Designing a minibinder for an Rrf2 family transcriptional regulator

The target is an Rrf2 family transcriptional regulator from Omnitrophica bacterium.

Target sequence: MLTGTSLAAIRLLVFLSQCDPKTPISPRKVAEAIDESPTYLAKVANILTKAGILRSHRGVTGGMTLALDPADVTLLEVYEACQGKFLGDFCQEVPHDFPACAFHHAMKELHVAVSRVLARWTLEHLRQKPFSAEAVDSIIPCRLAVIRNAQTAMSEKE

Starting binder: SAQDRGRDTIFEFMFDFSSLGKQPPDDEPDFKAGLEALRAALAVLDNDSLRTLLGYFQRSRERWPQYAWLDQVVIDAIKAQLEANA

Predicted complex (target, then binder):
Amino acid sequence: MLTGTSLAAIRLLVFLSQCDPKTPISPRKVAEAIDESPTYLAKVANILTKAGILRSHRGVTGGMTLALDPADVTLLEVYEACQGKFLGDFCQEVPHDFPACAFHHAMKELHVAVSRVLARWTLEHLRQKPFSAEAVDSIIPCRLAVIRNAQTAMSEKE
Amino acid sequence: SAQDRGRDTIFEFMFDFSSLGKQPPDDEPDFKAGLEALRAALAVLDNDSLRTLLGYFQRSRERWPQYAWLDQVVIDAIKAQLEANA
């Protein structure tokens, strides 16, 4: 349901939500922090800038900042920025009261349930409960966190 | 929860009228009933939820012109509810 682009966008936004909102951060620095390709992150950041969720700052000290308060950024808006409008386009150009088939009812039910959930959860909720690096040692890591077990192993030199 | 059912109703409204190219007359029976349900749903949401949704629909209106009329109907209803709560 969520694409790799949407997941990368959420990881980028959670990272920025933990930073000083007044200080631009370069896409390269963010890419390193969340273990993403700098080229891919720049593409994701541009998508979010076009959607009005990020603000781009030019110049040597430039980078990106959140354009919105984390409490105002719903997961639905992030999804739609990355994957397009989430209105089902089934039964186009039929009268509203036209008898709808079972598939239409199923898609309406799916749309309503997904939209309700994605619109309720905000970046502020994710910011308050980020994945902890310490939790990786004994559990499967969260898809939104990058925990480098290899980094821990590589840093051990006797 | 009552707020989750309110959100359901808002997105049912969006789905049900998304295929129309323009706003129907306010006295069209299905649209009139939809507006009444929409207003009732907005009344059960807290102000923080209303403000979050207001921002979402305002930005959606600018990003997807195809649905801008529908976004605007919801925007106007949210603003009315926020004013009534003040």
């Amino acid at each position: 349901m969520l694409t790799g682009t949407s997941l990368a966008a959420i990881r980028l936004l959670v990272f920025l939500s933990q930073c000083d909102p007044k200080t631009p951060i370069s896409p390269r620095k963010v890419a390193e922090a969340i273990d993403e390709s700098p080229t891919y992150l720049a593409k994701v950041a541009n998508i979010l800038t076009k959607a009005g969720i990020l603000r781009s700052h030019r110049g040597v000290t430039g980078g990106m900042t959140l354009a919105l308060d984390p409490a105002d950024v719903t997961l639905l808006e992030v999804y739609e920025a990355c994957q397009g409008k989430f209105l089902g386009d089934f039964c186009q150009e039929v009268p509203h009261d036209f008898p709808a088939c079972a598939f239409h009812h199923a898609m309406k039910e799916l749309h309503v349930a997904v939209s309700r959930v994605l619109a309720r959860w905000t970046l502020e909720h994710l910011r308050q409960k980020p994945f902890s690096a310490e939790a990786v040692d004994s559990i499967i890591p969260c898809r939104l966190a990058v925990i480098r077990n290899a980094q821990t192993a590589m840093s051990e030199k006797e | 929860s009552a707020q989750d059912r309110g959100r359901d109703t808002i997105f049912e409204f969006m789905f049900d009228f998304s295929s129309l190219g323009k706003q129907p007359p306010d006295d069209e029976p299905d649209f009139k009933a939809g507006l009444e349900a929409l207003r009732a749903a907005l009344a059960v949401l807290d102000n923080d939820s209303l403000r979050t949704l207001l921002g979402y629909f305002q930005r959606s209106r600018e990003r997807w012109p195809q649905y801008a009329w529908l976004d605007q109907v919801v925007i106007d209803a949210i603003k009315a509810q926020l004013e009534a709560n003040a």

All structures and binding outcomes here are computed predictions, with no experiment behind them.

The first mutant carries E12G and R59K. Binder Glu12 rests against target Lys108 and Val112, while binder Arg59 touches Leu68, hydrogen-bonds to the Asp72 backbone and forms a salt bridge with Glu77. Is predicted binding tighter, looser or the same? Much looser, so the starting design remains the incumbent, the best so far. Gly12 hardly reaches the target, and Lys59 keeps the polar links but loses Leu68. Binder Thr52 and Arg63 also lose hydrogen bonds. Lost packing and glycine's tendency to weaken helices may both contribute.

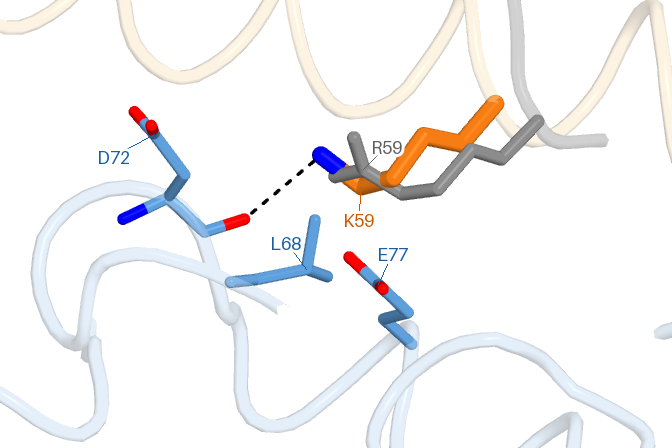
R59K beside target Leu68, Asp72 and Glu77, with the old side chain gray, the new one orange and the target's residues blue. The close-ups each come from a single predicted structure, whose polar contacts are dashed; some don't hold up in repeat predictions, and the text doesn't count them.

What is the binding outcome of R7Y, S18N and D30M? Binder Arg7 lies against target Arg116 and Arg120, Ser18 touches Leu87, and Asp30 grazes His96. An improvement is predicted, and this mutant becomes the incumbent. Tyr7 adds target Ala119, Asn18 keeps Leu87, and Met30 packs against His96 and Asp97, although binder Tyr56 loses a hydrogen bond to Lys85. Replacing a positive charge beside target arginines with an aromatic ring plausibly helps, but the credit cannot be divided.

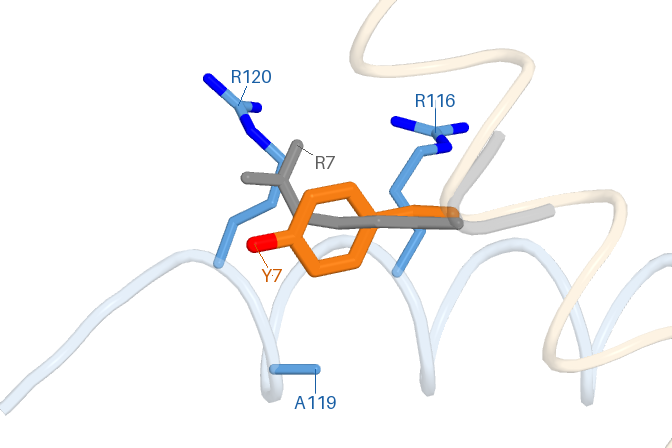
R7Y with target Arg116, Ala119 and Arg120.

Binder Gln3 has no lasting contact, and Met30 lies on target His96 and Asp97. What is the verdict on Q3S with M30R? Favorable: stronger binding is predicted, and both substitutions enter the incumbent. Ser3 brushes target Arg120, and Arg30 retains only His96. A positive charge near Asp97 might help, but the contacts do not explain the gain.

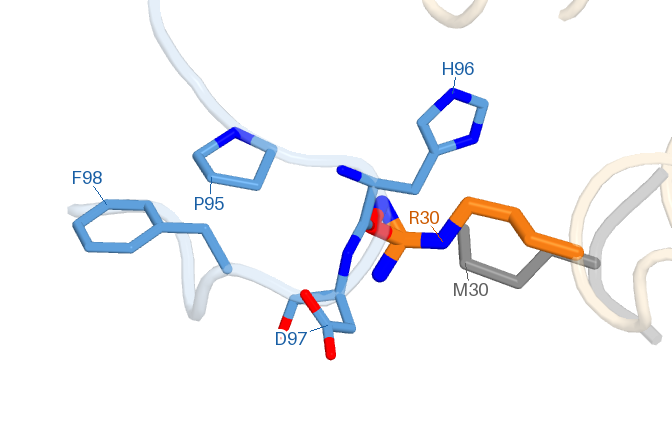
M30R with target Pro95, His96, Asp97 and Phe98.

Suppose D4Y and Y67Q are present. Binder Asp4 touches target Arg116 and pairs with Arg120, while Tyr67 covers Lys85 and Leu87. Does the design become a poorer binder? Yes, the model makes it poorer, and the incumbent stays. Tyr4 touches both arginines without a salt bridge, and Gln67 loses Leu87. Giving up either the charge pair or the hydrophobic contact could be responsible.

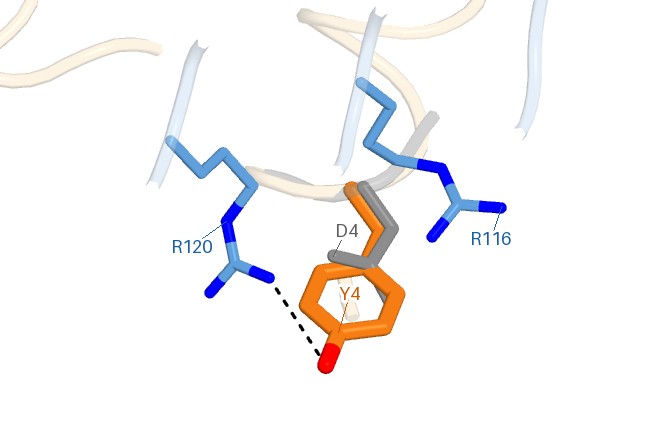
D4Y with target Arg116 and Arg120.

Binder Phe15 sits among target Gly88, His104, Lys108 and His111. Binder Arg63 touches Ala51 and bonds to the Lys50 backbone, and Trp64 lies on Glu80 and Lys85. Does the F15D, R63D, W64F mutant hold on as well as the incumbent? No, it is predicted to hold far less well and is dropped. No reliable bound arrangement emerges. Putting a small charged group where a ring nestled is a likely problem, as is bringing Asp63 toward an acidic part of the target.

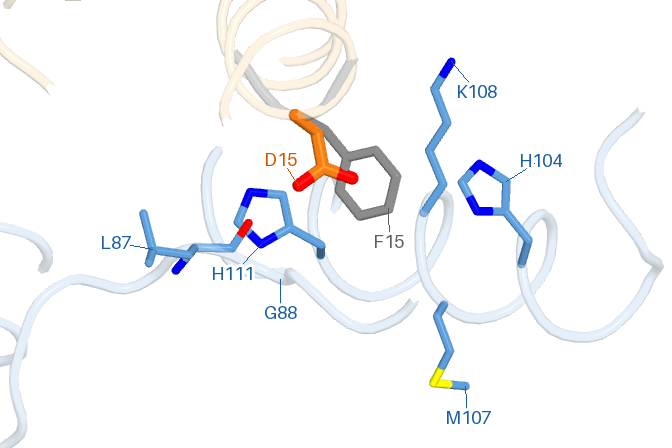
F15D overlaid on the incumbent's pose, with target Leu87, His104, Met107, Lys108 and His111.

Can I order Y7R, R30Y, S49T and W64F without worrying about losing binding? Binder Tyr7 spans target Arg116, Ala119 and Arg120, Arg30 touches His96, Ser49 has no regular partner, and Trp64 rests on Glu80 and Lys85. No, predicted binding drops sharply, so the incumbent stands. Arg7 loses Ala119 and returns a positive charge to the arginine patch. Tyr30 keeps His96, Thr49 stays clear, Phe64 adds Gly84, and binder Thr52 and Arg63 gain polar links. Position 7 is a suspect, though the contacts hardly account for so large a fall.

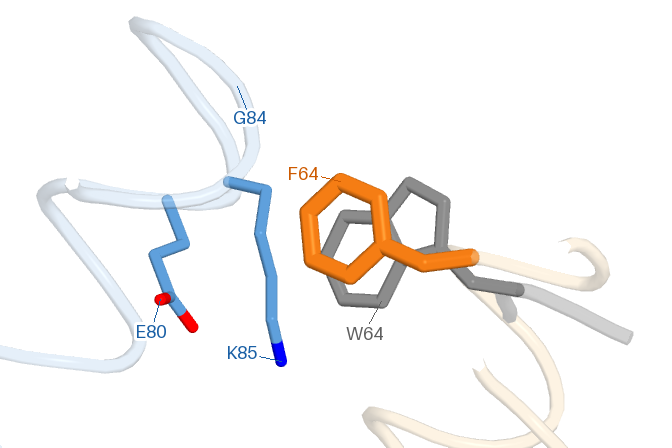
W64F with target Glu80, Gly84 and Lys85.

Binder Pro24 makes no steady contact, and Leu53 just reaches target Ala119. Do P24S and L53M give tighter, looser or the same binding? About the same is predicted, and neither is kept. Ser24 remains unengaged, Met53 settles against Ala119, and binder Glu28 meets His96. These additions seem too peripheral to matter.

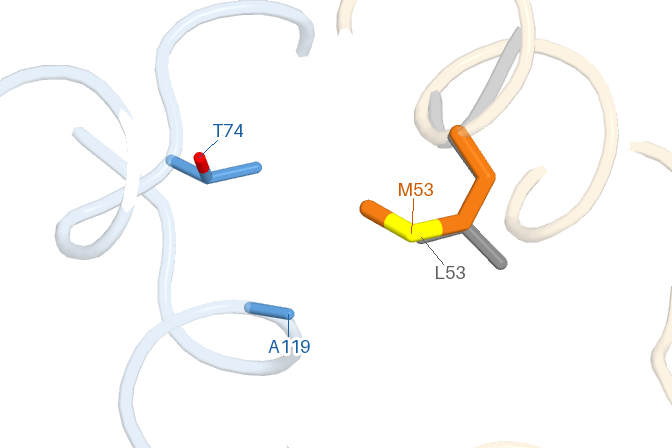
L53M with target Thr74 and Ala119.

What comes of combining Y7D, F15M, R30M and R59Q? Binder Tyr7 covers the target's Arg116 to Arg120 patch, Phe15 lies by His104, Lys108 and His111, Arg30 touches His96, and Arg59 engages Leu68, Asp72 and Glu77. A large reduction is predicted, leaving the incumbent in place. The model cannot position this mutant with confidence. Removing aromatic rings and a salt bridge together probably disrupts too much. Met30, already seen in an improved design, is the least suspect.

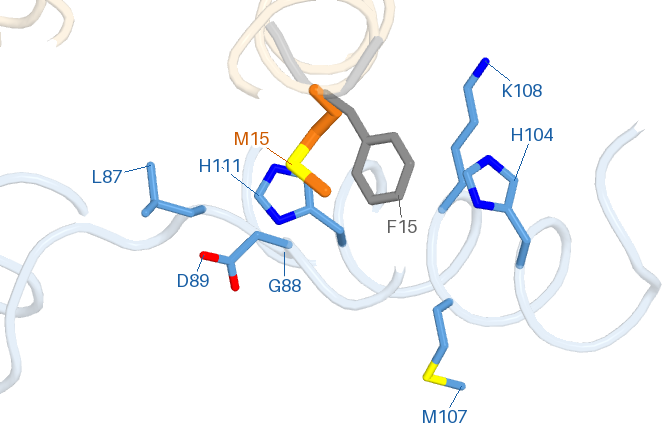
F15M overlaid on the incumbent's pose, with target Leu87, His104, Met107, Lys108 and His111.

Binder Phe11 packs against target Leu76, Ser115 and Ala119, while Phe17 has no stable contact. What is the verdict on F11Y with F17Y? Indifferent: no real change is predicted, and the incumbent stays. Tyr11 keeps the same neighbors, and Tyr17 reaches target His96. Position 11 apparently accepts a hydroxyl on its ring, with no evident benefit.

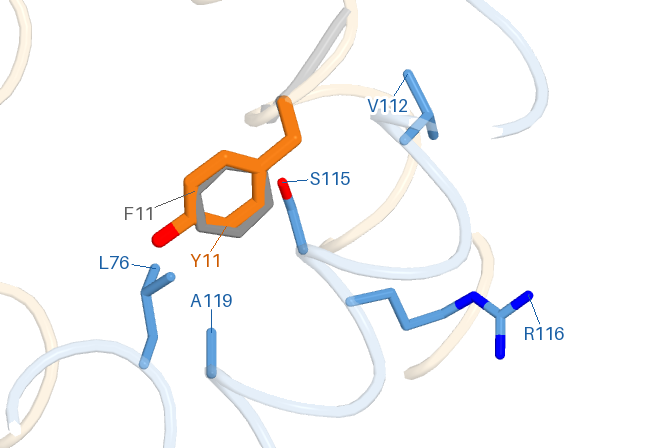
F11Y with target Leu76, Val112, Ser115, Arg116 and Ala119.

Suppose the mutant has Y7R, F15W, E28D and K32R. Binder Tyr7 touches target Arg116, Ala119 and Arg120, Phe15 touches Gly88, His104, Lys108 and His111, Glu28 skims His96, and Lys32 is unengaged. Is this a poorer binder? Yes, poorer by prediction, and it is set aside. Trp15 hydrogen-bonds to His104 and reaches Met107, while Asp28 and Arg32 have no steady partners. Arg7 again loses Ala119, which strengthens the suspicion that arginine suits this patch badly.

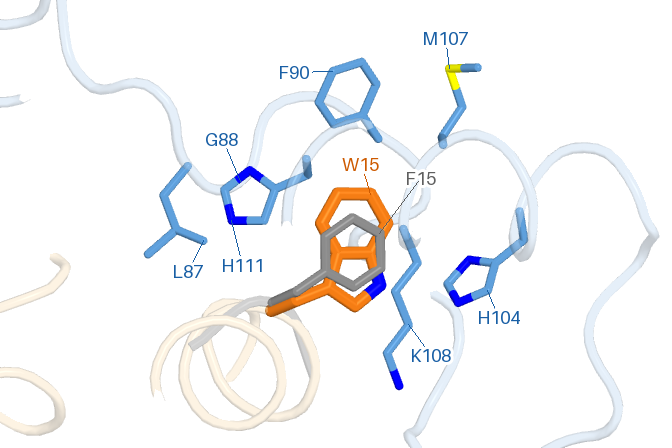
F15W with target Phe90, His104, Met107, Lys108 and His111.

Binder Leu20 has no regular contact, Arg30 touches target His96, Thr52 bonds to the Ala71 backbone, and Tyr67 lies over Lys85 and Leu87. Does the L20F, R30W, T52R, Y67E mutant hold on as well? No, its computed hold is weaker, and the incumbent remains. Phe20 reaches target Glu93, Trp30 keeps His96, and Arg52 adds Thr74 and Thr122 while retaining its bond. Glu67, like Gln67 earlier, loses Leu87, which may outweigh those gains.

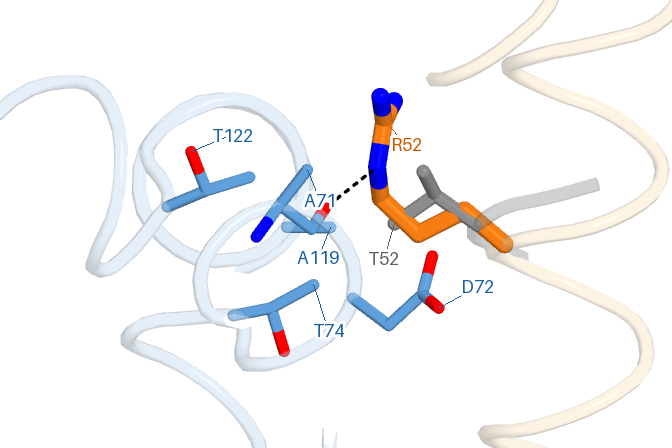
T52R with target Ala71, Thr74 and Thr122.

Can I order M14Q, N18S and W64F without losing binding? Binder Met14 has no steady partner, Asn18 now hydrogen-bonds to the target's Leu87 backbone, and Trp64 touches Glu80 and Lys85. Yes, predicted binding holds steady, though the incumbent is not replaced. Gln14 grazes Leu87, Ser18 packs against it, and Phe64 adds Gly84. The Asn18 bond looks dispensable, and Phe64 is probably not what sank the earlier mutants containing it.

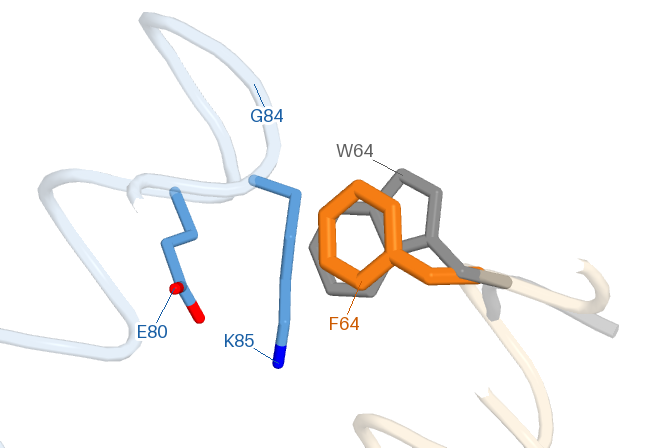
W64F with target Glu80, Gly84 and Lys85.

Binder Pro24 is unengaged, Arg30 touches target His96, and Arg59 meets Leu68, Asp72 and Glu77. Do P24K, R30F and R59A make binding tighter, looser or the same? Looser in the model, so none is kept. Lys24 finds no partner and Phe30 keeps His96, but Ala59 barely reaches Glu77, and binder Thr52 loses its bond to Ala71. Stripping away the long, charged arginine at 59 is the likeliest cause.

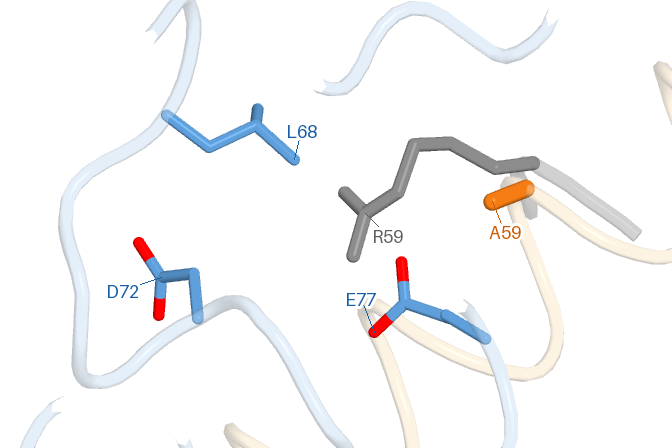
R59A with target Leu68, Asp72 and Glu77.

What is the outcome of Y7F, F11L, L53F and R59I? Binder Tyr7 lies along target Arg116, Ala119 and Arg120, Phe11 meets Leu76, Ser115 and Ala119, Leu53 grazes Ala119, and Arg59 pairs with Glu77. A steep reduction is predicted, and the incumbent stands. No trustworthy complex is obtained. Isoleucine cannot form the salt bridge, and the other substitutions all reshape the packing around Ala119, so blame cannot be assigned.

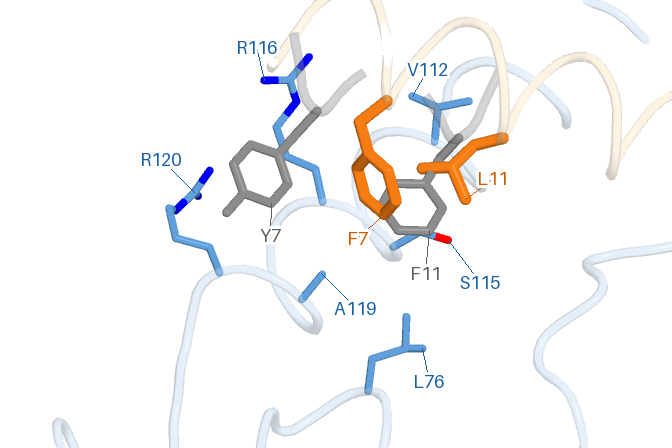
F11L and Y7F with target Leu76, Ser115, Arg116, Ala119 and Arg120.

Binder Phe15 nestles by target Gly88, His104, Lys108 and His111, and Trp64 lies on Glu80 and Lys85. What is the verdict on F15W with W64F? No real change in predicted binding, so the incumbent stays. Trp15 bonds to His104 and extends to Leu87, Phe90 and Met107, Phe64 adds Gly84, and binder Arg63 pairs with Glu77. Either ring seems acceptable at both positions, and extra contacts need not bring an advantage.

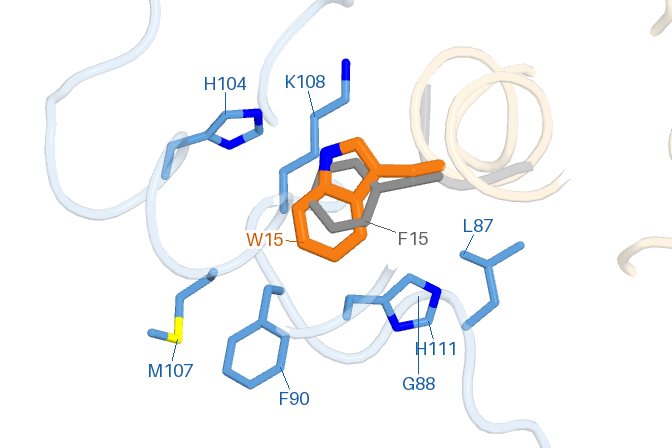
F15W with target Leu87, Phe90, His104, Met107, Lys108 and His111.

Suppose N18S, L42P, W64F and D71E are present. Binder Asn18 bonds to the target's Leu87 backbone, Leu42 has no steady contact, Trp64 touches Glu80 and Lys85, and Asp71 barely reaches Lys85. Is the binder poorer? No, it is predicted to be better and becomes the incumbent. Ser18 packs against Leu87, Pro42 stays off the target, Phe64 adds Gly84, and the longer Glu71 forms a salt bridge with Lys85. Binder Tyr56 regains its bond to Lys85, Ser3 bonds to Arg120, and Asp4 pairs with Arg116. Since N18S and W64F appeared together earlier without a gain, Glu71 is a plausible contributor, though an effect of Pro42 cannot be excluded.

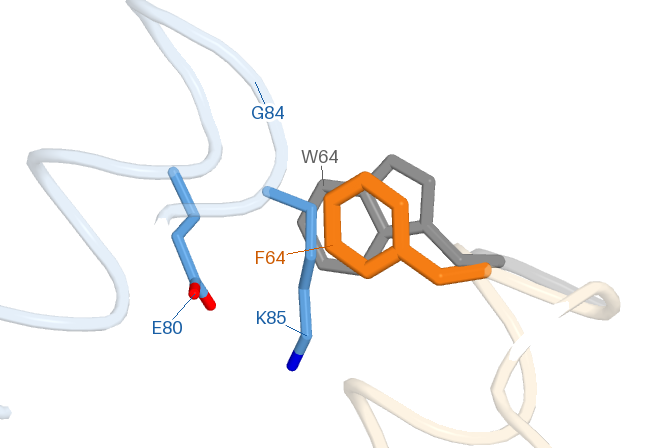
W64F with target Glu80, Gly84 and Lys85.

This mutant is the best overall, with a confidently modelled interface and far better predicted binding than the start. It carries Q3S, R7Y, D30R, L42P, W64F and D71E, with position 18 back to serine.

Final binder: SASDRGYDTIFEFMFDFSSLGKQPPDDEPRFKAGLEALRAAPAVLDNDSLRTLLGYFQRSRERFPQYAWLEQVVIDAIKAQLEANA

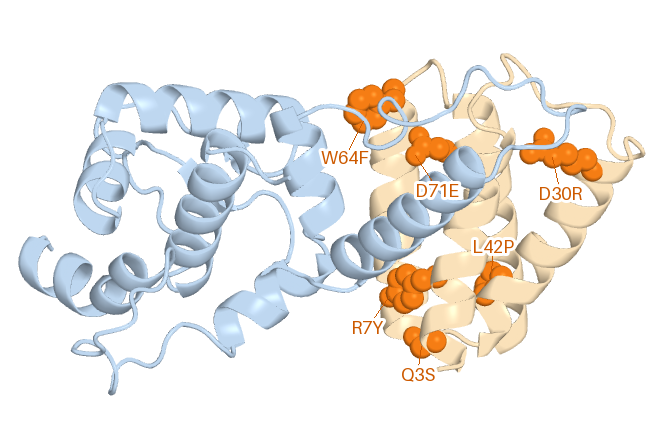
The final complex, with the target pale blue, the binder pale orange and side chains that differ from the start as orange spheres.

Because substitutions always came in groups, the lessons are inferences. Along the binder's first helix, the predictions favor acidic residues at 4, 8, 12 and 16, facing target Arg120, Arg116 and Lys108. Between them they favor aromatic rings: tyrosine at 7 across the arginines and Ala119, phenylalanine or tyrosine at 11 against Leu76, and phenylalanine or tryptophan at 15 by His104 and His111.

Elsewhere, the predictions favor binder Arg59 against target Leu68, Asp72 and Glu77, and Arg30 beside His96. Around target Glu80, Lys85 and Leu87, they favor hydrogen bonds from binder Tyr56 and Ser60, an aromatic ring at 64, tyrosine at 67 and glutamate at 71. They argue against arginine at binder position 7, glycine at 12, losing the ring at 15 or 67, and replacing Arg59, even with lysine.